The target is prophage ps1 protein 07: MKLSELQTIDQNIIKFLAEHRGIDRAVKGKILAQALDIDFRTLQSRIEYLHKQGCAIGSIDNGYFIPTNEDERRAGIIKKQRTGIAINNAVNGYTLAELDWIDQLFKED

The starting binder is a nanobody: QLQLVESGGGLVQAGGSMRLSCAASRNITYYLMGWHRQAPGKQRELVAKIASEFTGYADSVKGRFTISRDNTKNTVYLQMNSLKVEDTAVYYCAAIDIYTDGEYWGQGTQVTVSS

The predicted pose of the binder on its target:
Amino acid sequence: MKLSELQTIDQNIIKFLAEHRGIDRAVKGKILAQALDIDFRTLQSRIEYLHKQGCAIGSIDNGYFIPTNEDERRAGIIKKQRTGIAINNAVNGYTLAELDWIDQLFKED
Amino acid sequence: QLQLVESGGGLVQAGGSMRLSCAASRNITYYLMGWHRQAPGKQRELVAKIASEFTGYADSVKGRFTISRDNTKNTVYLQMNSLKVEDTAVYYCAAIDIYTDGEYWGQGTQVTVSS
Repeated sequence: MKLSELQTIDQNIIKFLAEHRGIDRAVKGKILAQALDIDFRTLQSRIEYLHKQGCAIGSIDNGYFIPTNEDERRAGIIKKQRTGIAINNAVNGYTLAELDWIDQLFKED
Repeated sequence: QLQLVESGGGLVQAGGSMRLSCAASRNITYYLMGWHRQAPGKQRELVAKIASEFTGYADSVKGRFTISRDNTKNTVYLQMNSLKVEDTAVYYCAAIDIYTDGEYWGQGTQVTVSS
């Protein structure tokens, strides 16, 4: 995938972040959104899209950065990874529940 | 601590031009720099902003004002053309650290546009 194949908004995100490499250079997401003249929810949505396209934009302490090594790569996804595990656990619990789970809760003994 | 000092304000006739400067006490590469203004009895409003190669402007000044910066001089400029009486305000330079969101302001410079 080439930069020119992305929407202008995604190109601008990548161009900005390309000058801010390393976990110590994480750009605050709300400030990045201000700098690019987009709202923060839009920025978050494009970051998720970019993740799906294989763009490893790290996220830590409400900031975005370009990882420069495997330790930083791992650090940059930990929160999203934990959320995904929690969501999967919830889906599993829902899926495995007996359909009469609510009636069972009202049983005595 | 980042210090910001505005200069270049003064009196100008409507239709005229003026350039404001904002001198920073250290490198501004990693800041979202901006010009804000406050007219008497009005709320402070963003006029222009710049970070990296990206700029933004309030609708009221688009096409008339240009923000730029010179990182080697730690200075941000606001070129104001086709000035109107309603541009009369105190103009403030502001900087936001893009890594920490720390915010810094200058003391302001008066711009007065006479008819």

Residues are numbered sequentially along each chain, not by an antibody scheme. The target site has a hydrophobic patch (F16, V27, I31, A35, L36), with H20, R25 and K28 in one stretch of loop and acidic D37 in another. Binder L32 from CDR1, F54 from CDR2, and I96 and I98 from CDR3 cover the patch. Binder Y99 lies along the first loop, and binder K49 pairs with target D37.

Each design makes swaps in the best binder so far, the template. All structures and binding outcomes here are computed estimates, and none has been measured.

The I98->F + Y99->S variant is built from the starting template, and is predicted to bind neither more strongly nor more weakly. F98 keeps the isoleucine's packing and its backbone hydrogen bond with target K28. Serine gives up the tyrosine's loop packing and hydrogen bond to target H20. New contacts may compensate: binder Y30 reaches target R25, and binder D101 forms a salt bridge with target K28. The template stays.

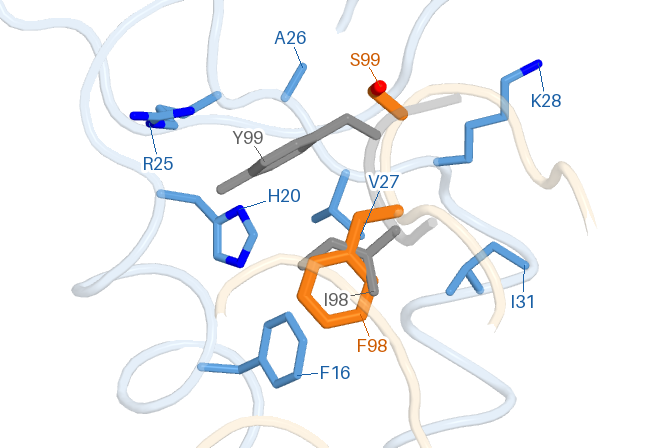
I98->F + Y99->S near target F16, H20 and R25, with old side chains gray, new ones orange and target residues blue. The close-ups each come from a single predicted structure, whose polar contacts are dashed; a bond that most other predictions lack is treated as absent in the text.

T100->E + D101->E is worth a look, because it greatly impairs predicted binding. Binder T100 only grazes target K28, and E100 finds no steady partner. E101 keeps the aspartate's contact with target I31 and adds K28. These small changes do not explain so large a loss, and the design is dropped.

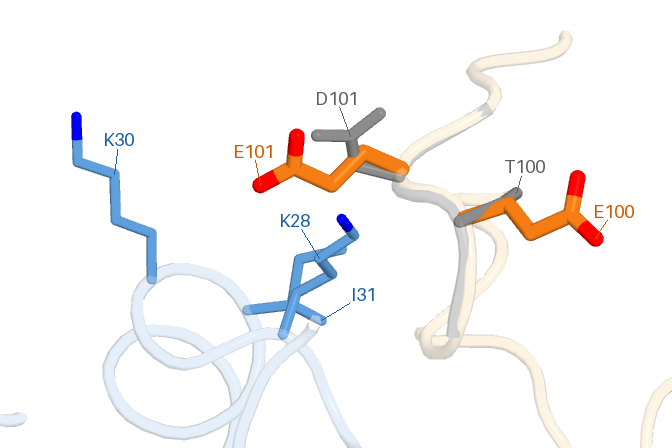
T100->E + D101->E beside target K28, K30 and I31.

On the matter of S52->D + D101->E, predicted binding improves. Like the serine, D52 rests against target F16, but it also hydrogen bonds to target H20, a natural partner for a carboxylate. The longer E101 again spans target K28 and I31. Either swap could contribute, and both enter the template.

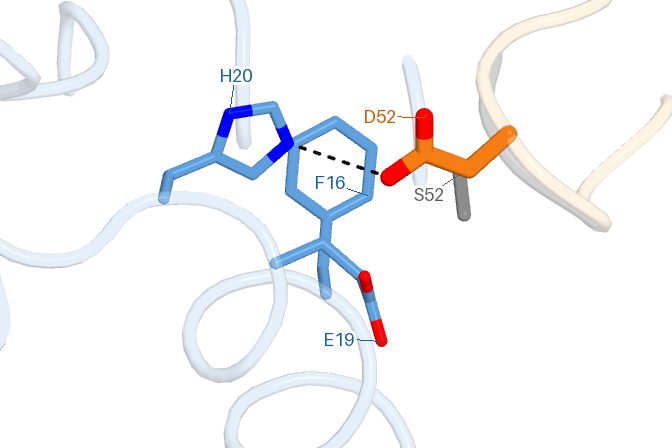
S52->D beside target F16, E19 and H20.

Now, when it comes to K49->L + D52->V + F54->Y, modelled binding gets far worse. No reliable pose emerges, so we reason from the old contacts. Leucine cannot replace the lysine's salt bridge to target D37 or its hydrogen bond to the target Q34 backbone. Valine cannot hydrogen bond to target H20, and tyrosine adds a hydroxyl to a ring nestled against target N12, F16 and L36. Any of these could hurt.

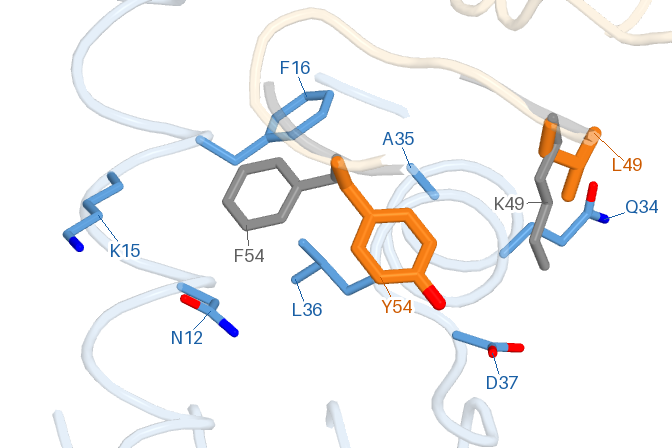
K49->L + F54->Y laid onto the template's pose, near target F16, L36 and D37.

Taken on its own, the pair Y30->D + G56->F appears to favor binding in the model. Binder Y30, by now only brushing target H20, becomes an aspartate that forms a salt bridge with target R25. Where glycine has no steady contact, F56 lies against target L36 and D37. Binder I98 also picks up packing against target H20. Charge pairing and added surface are both plausible causes, and both swaps join the template.

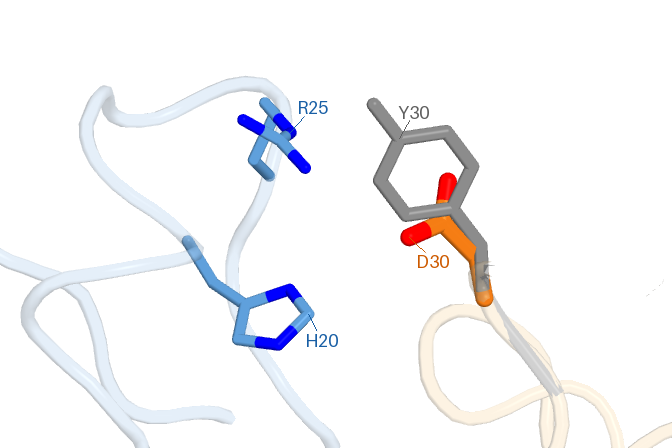
Y30->D beside target H20 and R25.

The F54->V + Y99->R variant, built from this new template, is predicted to be much the weaker binder and cannot be placed with confidence. In the template, Y99 hydrogen bonds to target H20 and R25 and lies along R25, A26 and V27. Arginine may be repelled by this basic loop, while valine may underfill the space binder F54 occupies.

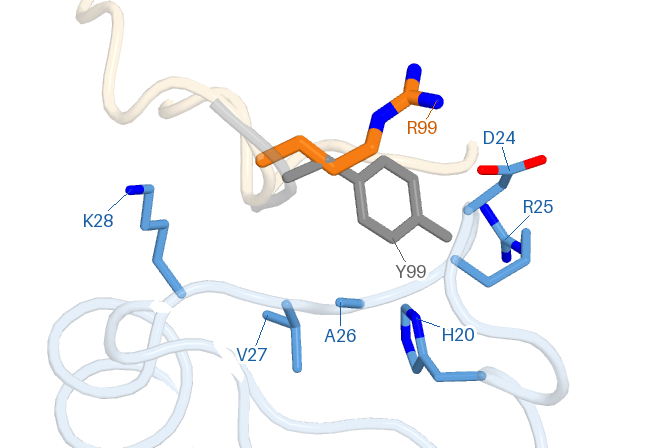
Y99->R beside target H20, D24, R25 and K28.

F56->G + E101->D is worth a look, because it doesn't move predicted binding. Glycine gives up target L36 and D37, D101 keeps target I31 but not K28, and binder K49 gains packing against target Q34. This design differs from the start only by D30 and D52, so together those aspartates seem sufficient for the gains so far. The template nevertheless keeps F56 and E101.

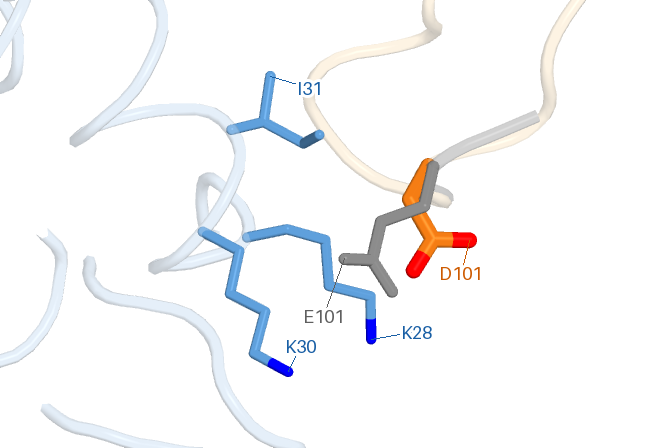
E101->D beside target K28, K30 and I31.

On the matter of F54->L + I98->V, predicted binding suffers. L54 keeps target N12 and L36 but trades F16 for A35. V98 retains the backbone bond to target K28 and the packing against V27 and I31, yet falls short of F16 and H20. Both smaller side chains leave target F16, which suggests that covering this ring matters.

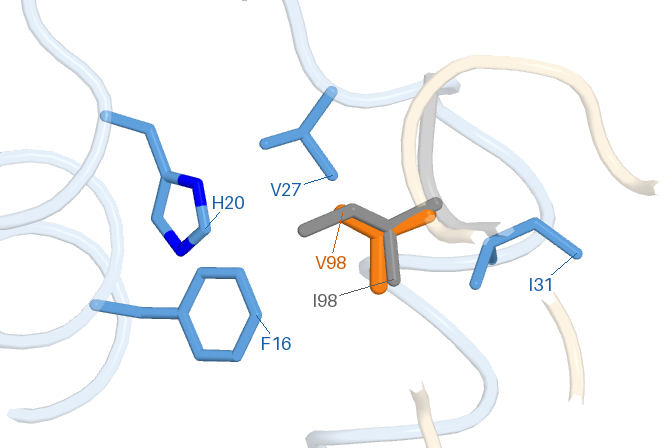
I98->V beside target F16, H20, V27 and I31.

When it comes to F56->V + T100->Y, computed binding gets far worse. V56 touches target D37 but no longer L36, and Y100, like the threonine, only skims target K28. Elsewhere, binder K49 loses its packing and salt bridge with target D37, and binder L32 loses target Q34. Since even glycine is tolerated at binder position 56, these indirect losses may matter more than the missing ring.

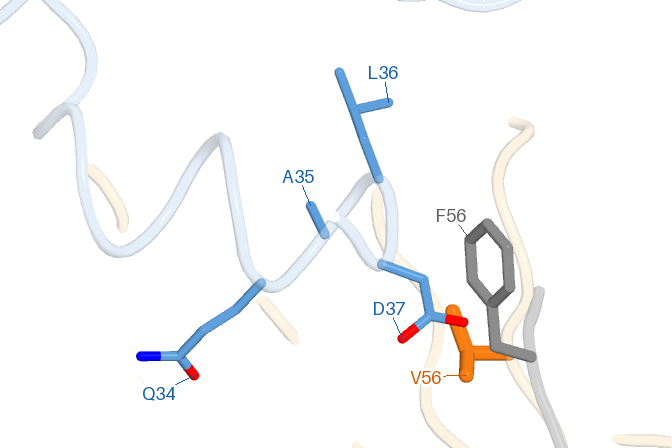
F56->V beside target Q34, A35, L36 and D37.

Taken as a pair, D52->G + Y99->H appears to disfavor modelled binding. Glycine loses both the contact with target F16 and the hydrogen bond to target H20. H99 still leans on target R25 and bonds to the A26 backbone, but lacks the tyrosine's hydrogen bonds to H20 and R25. Target H20 thus loses partners in both CDR2 and CDR3, a plausible cost.

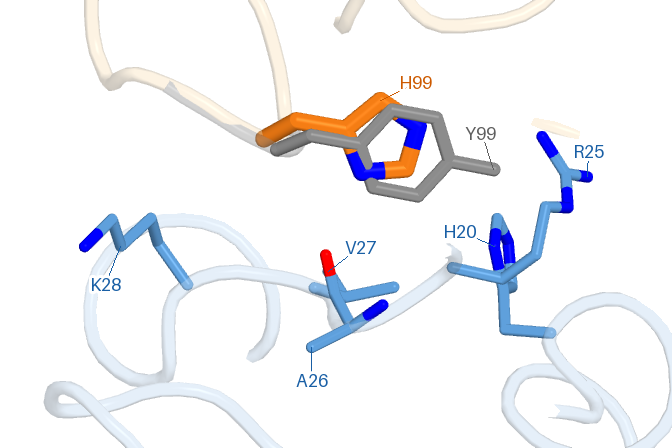
Y99->H beside target H20, R25 and A26.

The F56->H + Y99->H variant, built from the same template, is predicted to be neither stronger nor weaker. H56 covers target L36 and D37 as phenylalanine does, and H99 repeats the contacts just described. Histidine can therefore be tolerated at binder position 99, which points to D52->G in the previous loss without isolating it. The template is unchanged.

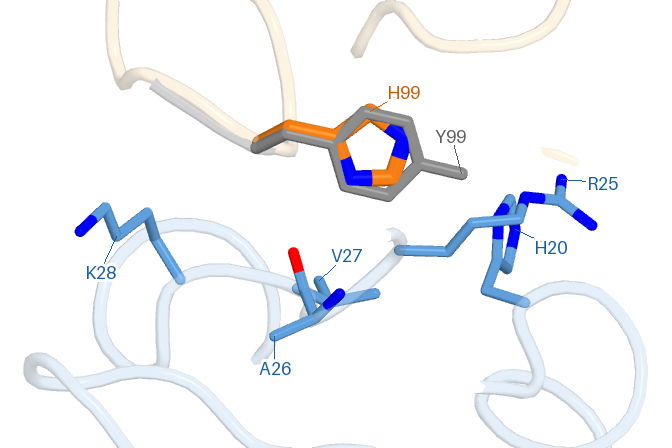
Y99->H with target H20 and the stretch from R25 to K28.

F54->L + I96->L + Y99->L is worth a look, because it sharply impairs predicted binding. There is no trustworthy pose to inspect. The swaps remove the ring beside target F16, reshape the side chain against target I31, and delete the hydroxyl-bearing ring that bonds to target H20 and R25. Hydrophobicity alone seems insufficient here.

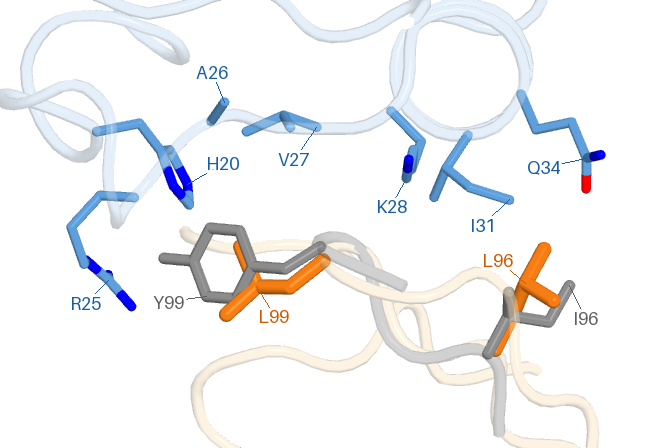
I96->L + Y99->L near target H20, R25 and I31.

On the matter of F54->V + D97->T + Y99->W, predicted binding suffers badly, and the pose is uncertain. Binder D97 has only a glancing contact with target I31 to lose. Valine shrinks the side chain facing target F16, and tryptophan may not reproduce the tyrosine's hydrogen bonds. Every design replacing binder F54 has lost ground, though always alongside other swaps.

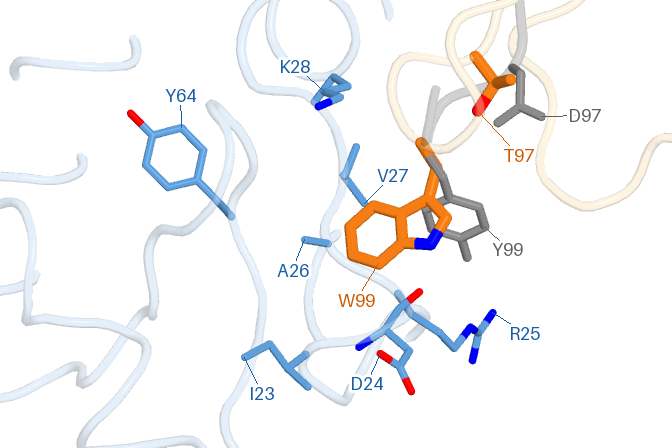
D97->T + Y99->W laid onto the template's pose, near target R25, A26 and V27.

Now, when it comes to L32->K + D52->S, modelled binding gets far worse, again without a dependable pose. Binder L32 sits against target I31, Q34 and A35, a largely nonpolar surface where burying a charge would probably be costly. Returning to serine likely also forfeits the aspartate's bond to target H20.

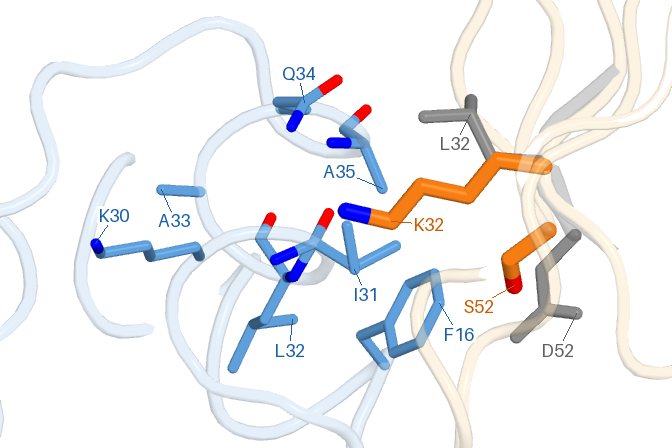
L32->K + D52->S laid onto the template's pose, near target F16, I31, Q34 and A35.

Taken as a group, T55->A + D97->N + G102->D appears to favor predicted binding. Binder positions 55 and 102 make no steady target contact before or after, and N97 merely grazes target I31, as the aspartate does. The contacts do not explain the gain. All three swaps enter the template.

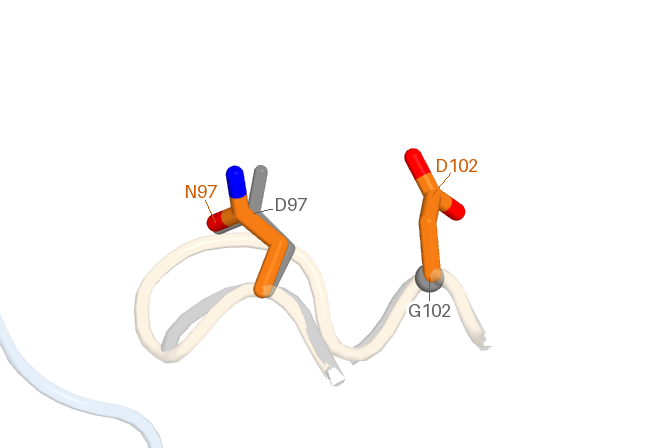
D97->N + G102->D, with no target residue close enough to draw.

The L32->W + I98->F + Y99->D variant is built from that template, and is predicted to be far the weaker binder. Its placement is unresolved. Tryptophan may crowd target I31, Q34 and A35 where leucine fits, and aspartate lacks the ring that lies along target R25 to V27. Binder F98 appears earlier in a neutral design, so it is a less obvious suspect.

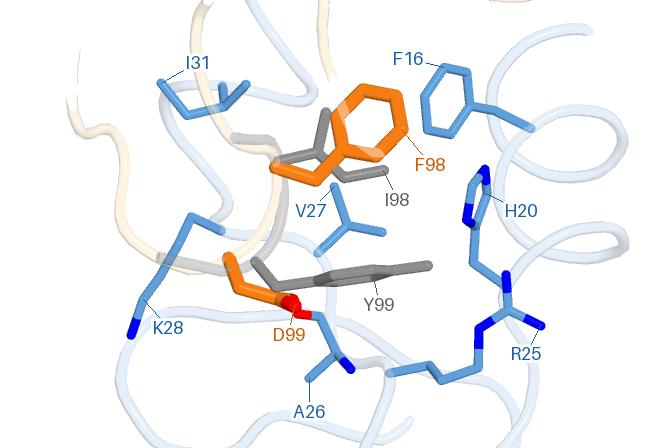
I98->F + Y99->D laid onto the template's pose, near target F16, H20, R25 and V27.

The best design carries Y30->D + S52->D + T55->A + G56->F + D97->N + D101->E + G102->D. Its interface is confidently modelled, and it is predicted to bind far better than the start.

Its sequence is: QLQLVESGGGLVQAGGSMRLSCAASRNITDYLMGWHRQAPGKQRELVAKIADEFAFYADSVKGRFTISRDNTKNTVYLQMNSLKVEDTAVYYCAAINIYTEDEYWGQGTQVTVSS

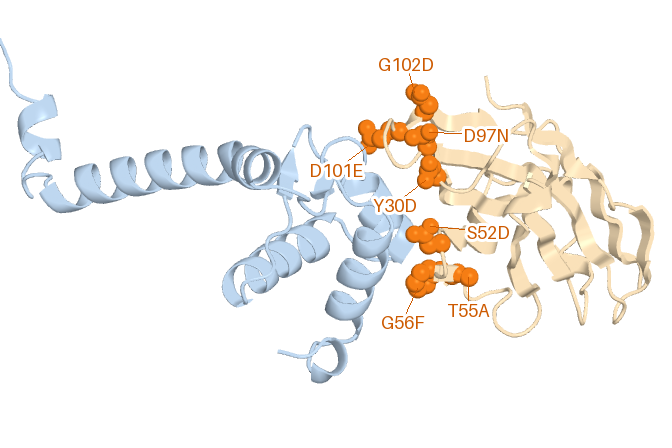
The final complex, with the target pale blue, the binder pale orange and side chains that differ from the start as orange spheres.

For this target, the predictions favor a well-fitted hydrophobic core with matched polar partners around it, although grouped swaps leave each position's role an inference. In the core, they favor binder F54 and a large nonpolar residue such as I98 over target F16, with binder L32 and I96 against target I31. Around it, they favor binder D30 opposite target R25, binder D52 at target H20, and binder K49 opposite target D37. Tyrosine suits binder position 99, though histidine and serine each appear in a neutral design. Binder positions 56 and 101 are more forgiving.

The predictions argue against shrinking the side chains over target F16, removing the binder's partners for target H20 or D37, and putting charge or bulk at binder position 32. They also favor leaving binder T100 alone, despite how little of the target it touches.